A binder for this site on the LysM domain-containing protein from Halobacteriovorax faces a mixed chemical problem. Strands present aromatic and aliphatic side chains interspersed with polar ones, while the adjoining loops carry charges of both signs. The binder must cover the nonpolar surface without leaving polar groups short of partners.

The target sequence is: MRNRQESTKLNILKLLIVICITLPSFGDEIKSFLDVAKKHVGEYEVIKSNSRFCDSGTLAFLNSSKPKDGLRIGQTIFFGPFSKEKQIEKTSDGCKSTSRYKFENNKVTQFSEIIECPKKFKKLEAKSTQVLSFSDEQVSYHSVESKIKCIFKRKKGGN

The starting design, a helical minibinder of 81 residues, is: MSEEEEERKKEIVYFLVFQSKNLQKFADAMSVKEAEKIIKKLKKQIIDVLENLDLDDDLVENLEELLKELKKLRKKVKKRQ

Here is the predicted structure of the unmutated complex.
């Protein structure tokens, strides 16, 4: 009886610690970011670029009914799925892919890692930091490690 | 070949590695038609790098593995039809 009660109290304490850790990060930062991103959905042209990977294209949600699933800018630049918690996935090559986001009203930063790869794929291990920013009718993209920078401007009439 | 140029080549390869892994995460959130279009574009970017940058064997191997992974991803996406 007493050992069960002590084990139950320990489990409740562990649960409370997890809740407390997650609660202080509360703010509807994801919603605030997504509300800004929704206003920027549309067609864009690249107006400033230091890379051929900055291709003109769409800012669009991957699934418009589930904006947290993510978004794409241009042709191949992706952010998401959006979450306050660090995400860890095993990819088909057996590596772990991690992703974590920092949200600001007009800006999201993604911190990613490829880690714990099998011996064959050990050289794929790396870090990536990418930033997406909104202002008026422009979208800014920056991949920190690759030094790729794109500035996209909303097309007139291409709504 | 300078150390700075070799680092830039490595960083370009890793940019493509990360975009490919992002696409693997997102393919299920897209329509089959949209996913296939983006897979094709990413493959073209990888092939362009292989043809136009003088990469060492390790970086070439990394990109060739990405092409294999994208081929598997395309098959997975096609099964959804």
């Amino acid at each position: 009886m007493r050992n069960r009660q002590e084990s139950t109290k320990l489990n409740i304490l562990k649960l409370l610690i997890v809740i407390c850790i997650t609660l202080p990060s509360f703010g509807d930062e994801i919603k605030s970011f997504l509300d800004v991103a929704k206003k920027h959905v549309g067609e864009y042209e690249v107006i400033k670029s230091n890379s051929r990977f900055c291709d003109s294209g769409t800012l669009a949600f991957l699934n418009s009914s589930k904006p947290k699933d993510g978004l794409r800018i241009g042709q191949t630049i992706f952010f998401g799925p959006f979450s306050k918690e660090k995400q860890i996935e095993k990819t088909s090559d057996g590596c772990k892919s991690t992703s974590r986001y920092k949200f600001e009203n007009n800006k999201v930063t993604q911190f990613s890692e490829i880690i714990e790869c099998p011996k064959k794929f050990k050289k794929l291990e790396a870090k990536s930091t990418q930033v997406l920013s909104f202002s008026d009718e422009q979208v800014s993209y920056h991949s920190v490690e690759s030094k790729i920078k794109c500035i996209f401007k909303r097309k007139k009439g291409g709504n | 070949m300078s150390e700075e140029e070799e680092e830039r080549k490595k960083e370009i390869v890793y940019f493509l590695v990360f975009q490919s892994k992002n696409l693997q995460k997102f393919a299920d959130a897209m329509s089959v038609k949209e996913a296939e279009k983006i897979i094709k574009k990413l493959k073209k970017q990888i092939i362009d790098v292989l043809e136009n940058l003088d990469l060492d064997d390790d970086l070439v191997e990394n990109l060739e593995e990405l092409l294999k992974e994208l081929k598997k991803l395309r098959k997975k996406v096609k099964k959804r039809q």

All structures and outcomes here are computed predictions, and none has been confirmed by experiment. The binder's first helix lies against the target's strands, its second reaches target residues around F53 and R72, and its third meets target K123. Each step makes one or more substitutions in the best design so far, called the baseline, and is compared with it.

## Step 1: K25D

What is modeled in this case is K25D, and it appears to impair binding. In the first helix, K25 hydrogen-bonds to the backbone of target G80 and rests against target E89. Aspartate gives up both contacts and holds its negative charge close to E89, so local repulsion is a plausible cause. The baseline keeps K25.

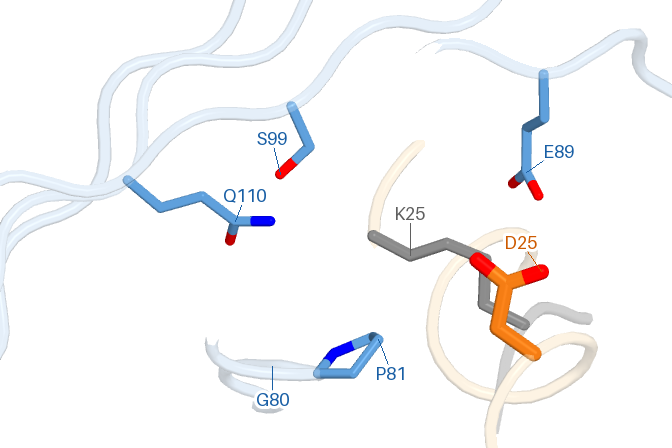
K25D near target G80, P81 and E89, with the old side chain in gray, the new one in orange and target residues in blue. These views use one predicted model apiece and draw its polar contacts as dashes; the text follows the consensus of the predictions, so the two can differ.

## Step 2: K25L

For the K25L variant, predicted binding persists about unchanged. Leucine stays against target E89 but cannot hydrogen-bond to the target's G80 backbone. This suggests that the bond is dispensable and that aspartate suffers more from where it places its charge. Leucine is not carried forward.

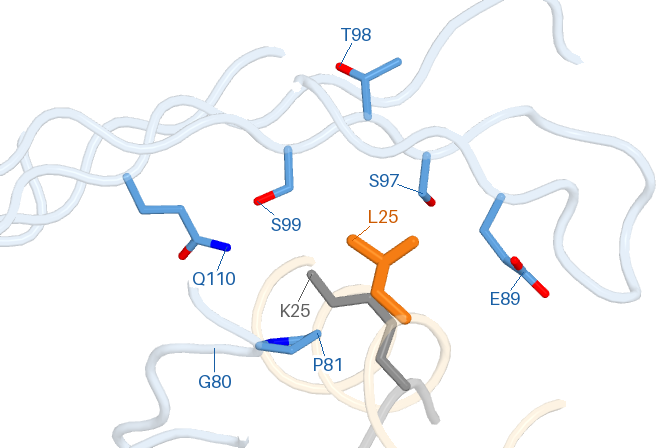
K25L with target G80, P81, E89 and their neighbors.

## Step 3: L53D

As a result of L53D, predicted affinity holds roughly steady. Binder L53 sits in a loop and only grazes target R52, whereas aspartate forms a salt bridge with it. An ion pair at the edge of an interface competes with water, which may explain the lack of benefit. The baseline stands.

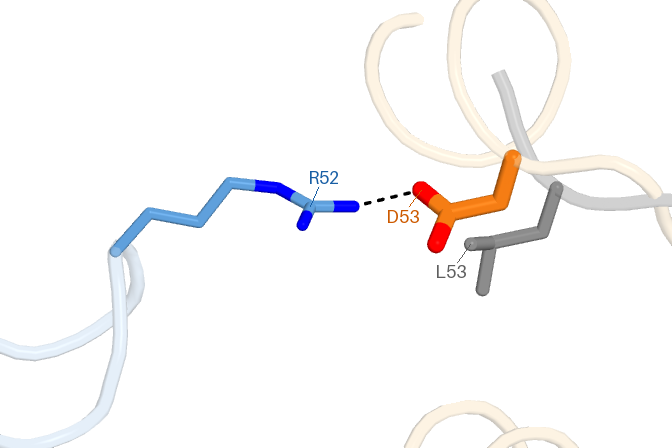
Binder substitution L53D beside target R52.

## Step 4: A29V

A29V is predicted to leave the binder about as potent as the baseline. Near the end of the first helix, valine turns alanine's glancing approach to target L62 into a definite nonpolar contact. The added surface is apparently too little to matter, and A29 stays.

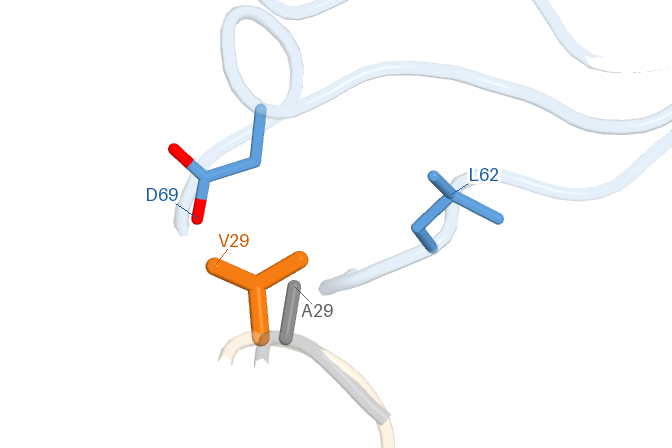
A29V beside target L62 and D69.

## Step 5: E11M

It seems that E11M, when placed in the baseline, is inconsequential for predicted binding. Methionine lies against target loop residues E145 and S146, just as glutamate does, so this first-helix position appears not to need a charge. The substitution is set aside.

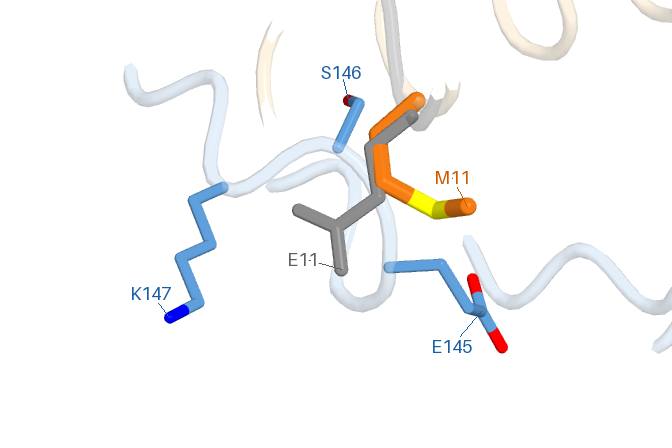
E11M alongside target E145, S146 and K147.

## Step 6: F15R, F18L and K41I

Together, F15R, F18L and K41I are expected to lower affinity sharply. In the first helix, F15 nestles among target F53, Y141, S143, S146 and I148, of which arginine retains only F53 and I148. Binder F18 spans the target's S112–I114 and A126–S128 strands, whereas leucine merely brushes S112. In the second helix, isoleucine forfeits the salt bridge from K41 to target D55.

A charge in nonpolar surroundings, lost aromatic coverage and a broken ion pair could all contribute, and their shares cannot be separated. None of the substitutions is kept.

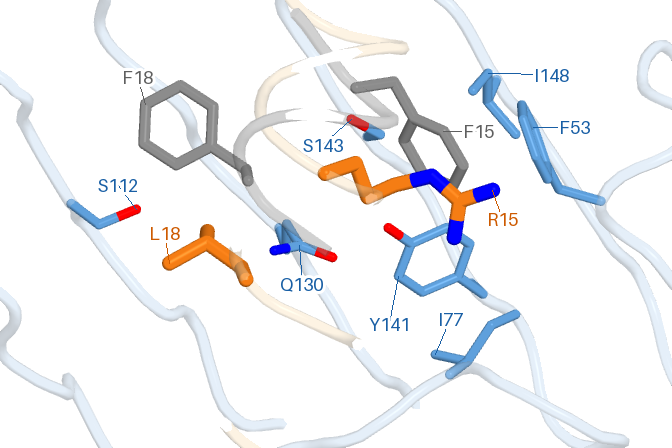
F15R and F18L with target residues including F53, S112, Y141 and I148.

## Step 7: Q45H

The substitution modeled here is Q45H, and it appears to leave binding essentially unaffected. Histidine preserves the contact that this second-helix position makes with target F53. Other contacts shift without evident net benefit, and the baseline retains glutamine.

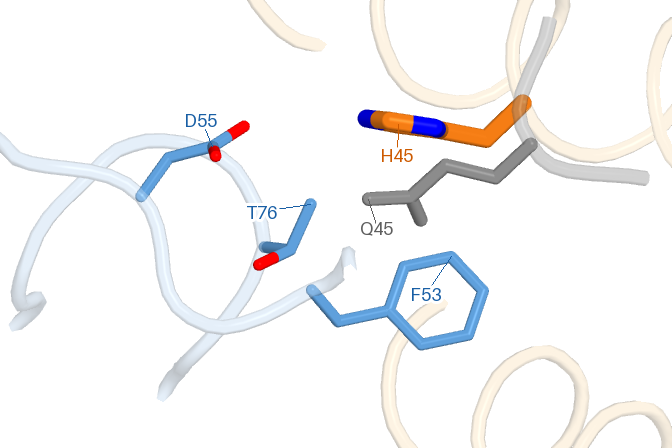
Q45H near target F53, D55 and T76.

## Step 8: F18Y

For the F18Y variant, binding is predicted to deteriorate. Tyrosine adds only a hydroxyl, yet the ring's broad contact with the target strands dwindles to a light touch on S112 and S128. The likely inference is that the snug phenylalanine fit leaves no suitable place for an extra polar group. F18 remains.

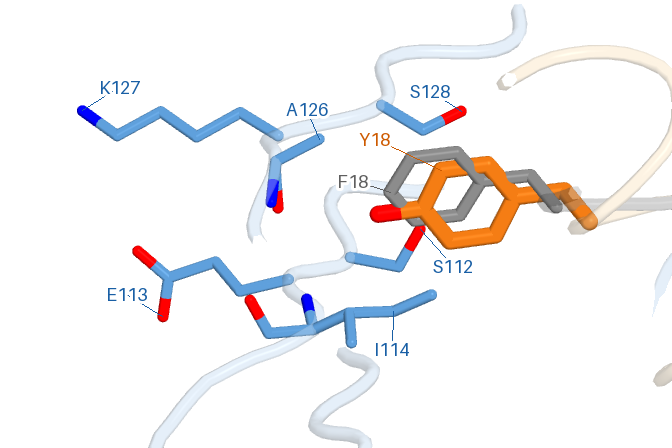
F18Y with target S112–I114 and A126–S128.

## Step 9: Q19H

As a result of Q19H, computed affinity decreases. From the first helix, glutamine hydrogen-bonds to target Q130, while histidine bonds to the backbone of target T76. The exchange seems unequal, perhaps because the rigid ring cannot reproduce the reach and orientation of the amide. The baseline keeps Q19.

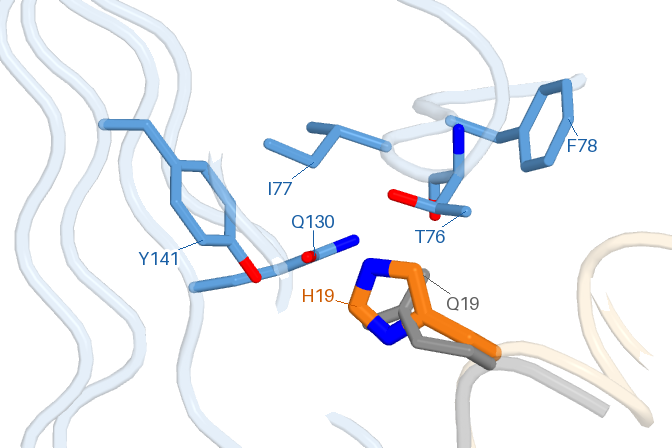
Q19H among target T76, I77, F78, Q130 and Y141.

## Step 10: N22G

N22G is predicted to render the binder more potent than the baseline. Asparagine in the first helix touches target F78, whereas glycine makes no lasting contact, and binder K25 also loses its bond to target G80. The contacts do not explain the gain. Removing the side chain might relieve crowding or avoid stripping water from an amide, even though glycine generally destabilizes helices. N22G enters the baseline.

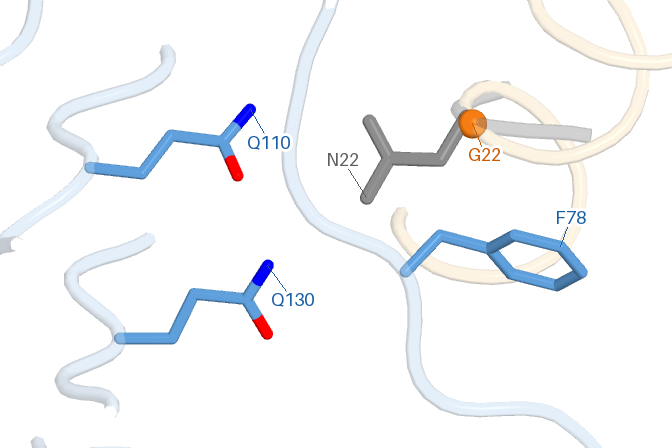
N22G near target F78, Q110 and Q130.

## Step 11: F15W

It seems that F15W, when placed in the new baseline, is favorable to predicted binding. Tryptophan keeps phenylalanine's contacts with target F53, S146 and I148 and makes a hydrogen bond to target Y141. Indole offers a broad nonpolar face with a donor at its edge, which plausibly suits a hydrophobic pocket containing a tyrosine hydroxyl. F15W is carried forward with N22G.

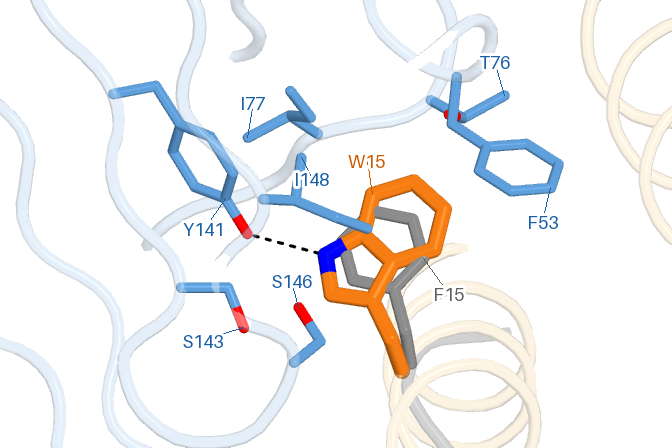
F15W among target residues including F53, Y141, S146 and I148.

## Step 12: Q45E

Q45E in the binder is expected to lower affinity. In this baseline, Q45 leans on target F53 and hydrogen-bonds to target D55. Glutamate keeps the former contact and gains a salt bridge to target R52, but loses the bond to D55. Replacing a donor with a negative charge near that aspartate probably costs more than the new ion pair returns. Q45 stays.

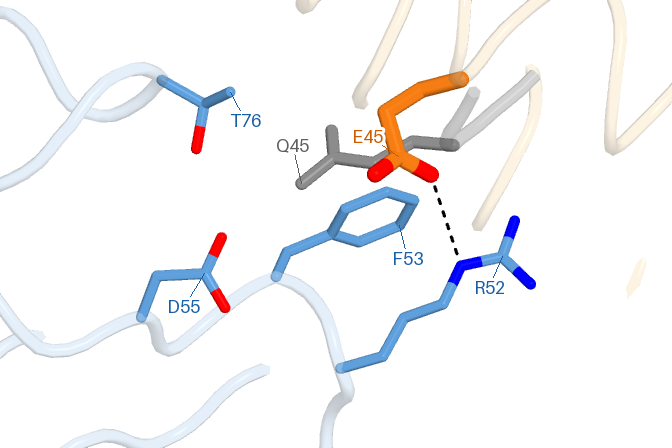
Q45E with target R52, F53, D55 and T76.

## Step 13: E11N, L23V and N62L

Modeled together, E11N, L23V and N62L appear to leave binding much as it is. Binder N11 gains a hydrogen bond to the backbone of target E145 but loses touch with S146, and binder V23 still meets target F78. In the third helix, L62 remains against target L124 while giving up asparagine's bond to the target's K123 backbone. The effects may be small or may cancel, and the baseline is unchanged.

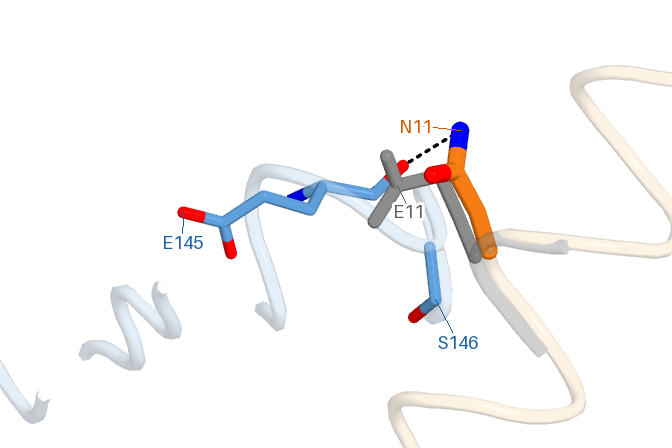
E11N beside target E145 and S146.

## Step 14: W15V

For the W15V variant, predicted binding deteriorates severely. Valine still reaches target F53 and I148 but loses S146 and the hydrogen bond to Y141. Farther along the helix, binder F18 and K21 also lose contacts. Hydrophobicity alone thus seems insufficient here, and the pocket probably needs the bulk of an aromatic ring. W15 is retained.

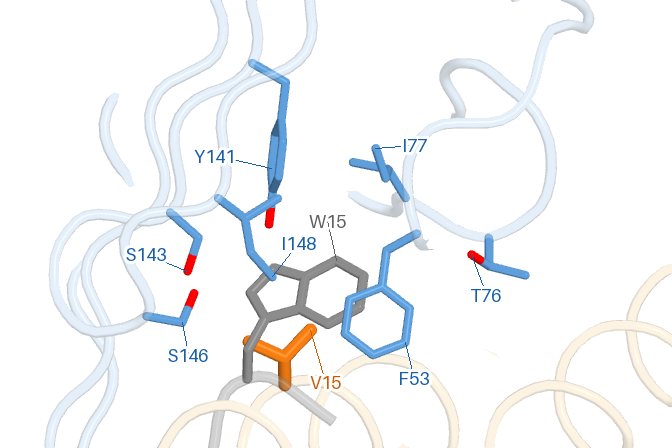
W15V with target residues including F53, Y141, S146 and I148.

## Step 15: W15V, I38A and D58E

As a result of W15V, I38A and D58E, computed affinity falls steeply. Valine again keeps only target F53 and I148. In the second helix, alanine trades isoleucine's contacts with target R72, T76 and F78 for Q75, while E58 in the third preserves the salt bridge to target K123. Since W15V alone causes a large predicted loss, little can be concluded about its companions. All are discarded.

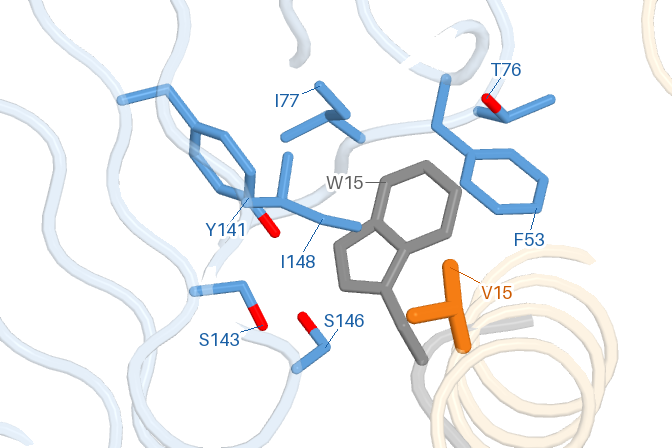
W15V amid target residues including F53, I77, Y141 and I148.

## Step 16: K25E, I38V and L53F

K25E, I38V and L53F together are predicted to make the binder more potent than the baseline. Binder E25 rests on target P81, as lysine does by this stage. Unlike the earlier aspartate, it shows no close approach to the charge of target E89. Binder V38 keeps target R72 and F78 but releases T76, and the binder's new F53 only skims target R52.

Elsewhere, binder W15 gains contact with target I77, and binder Q19 hydrogen-bonds to target Q130 and the F78 backbone, although binder K21 loses its salt bridge to target D93. Better seating of the first helix may explain the gain, but no single substitution can be credited. All three join the baseline.

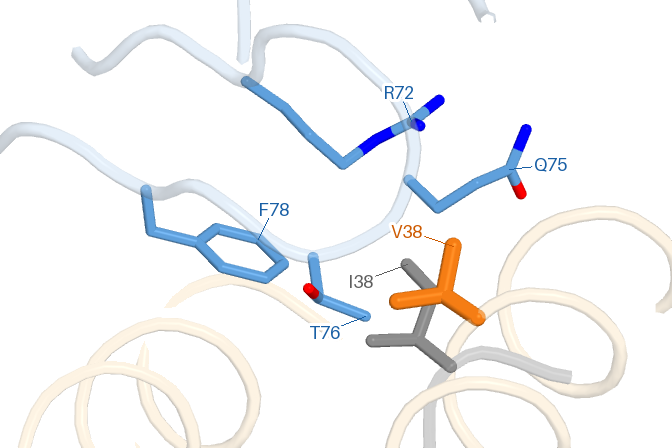
I38V near target R72, Q75, T76 and F78.

## Step 17: F26V, V38W and K41Y

It seems that F26V, V38W and K41Y, when placed in the baseline, are unfavorable to predicted binding. Late in the first helix, F26 covers target L62, S64, D69, G70, F78, G80 and P81, whereas valine reaches only L62, F78 and G80. Binder W38 adds contact with target Q75, and Y41 stays against target Q75 and T76 but loses lysine's salt bridge to D55. Reduced coverage and the missing ion pair are both plausible causes, though neither is isolated. The baseline stands.

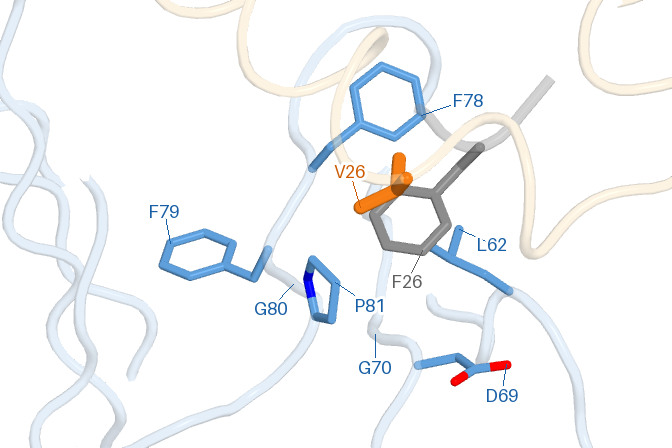
F26V among target residues including L62, D69, F78 and P81.

## What the target asks of a binder

The best design is the one from step 16. It carries F15W, N22G, K25E, I38V and L53F, has a confidently modeled interface, and is predicted to bind far better than the starting design.

Its sequence is: MSEEEEERKKEIVYWLVFQSKGLQEFADAMSVKEAEKVIKKLKKQIIDVLENFDLDDDLVENLEELLKELKKLRKKVKKRQ

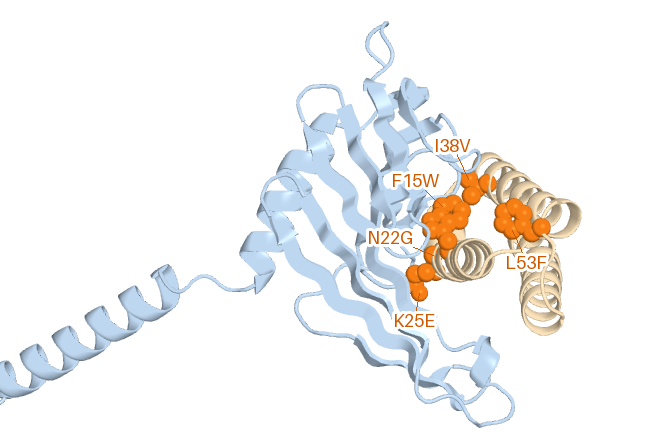
The whole final complex, with the target in pale blue, the binder in pale orange and side chains that differ from the start as orange spheres.

The predictions favor an interface carried by aromatic side chains along the binder's first helix. Position 15 does best with tryptophan, which lies against target F53 and I148 and bonds to Y141. Position 18 favors phenylalanine across the strands around target I114 and A126. Binder F26 covers the patch around target L62 and F78, although the evidence for its importance comes from a combined step.

Between these rings, the predictions favor glutamine at binder position 19 and glycine over asparagine at 22. On the second helix, they favor a neutral polar residue at 45 and, less certainly, lysine at 41, both near target D55. Binder E25, V38 and F53 are supported only as a set.

The changes to avoid, on these predictions, are a small side chain at binder position 15 and probably a charged one, a ring hydroxyl at 18, histidine at 19, and acids held close to target E89 or D55. Single substitutions at binder positions 11, 29 and 53 make little difference, so an added contact at the margin appears to count for less than a good fit along the first helix.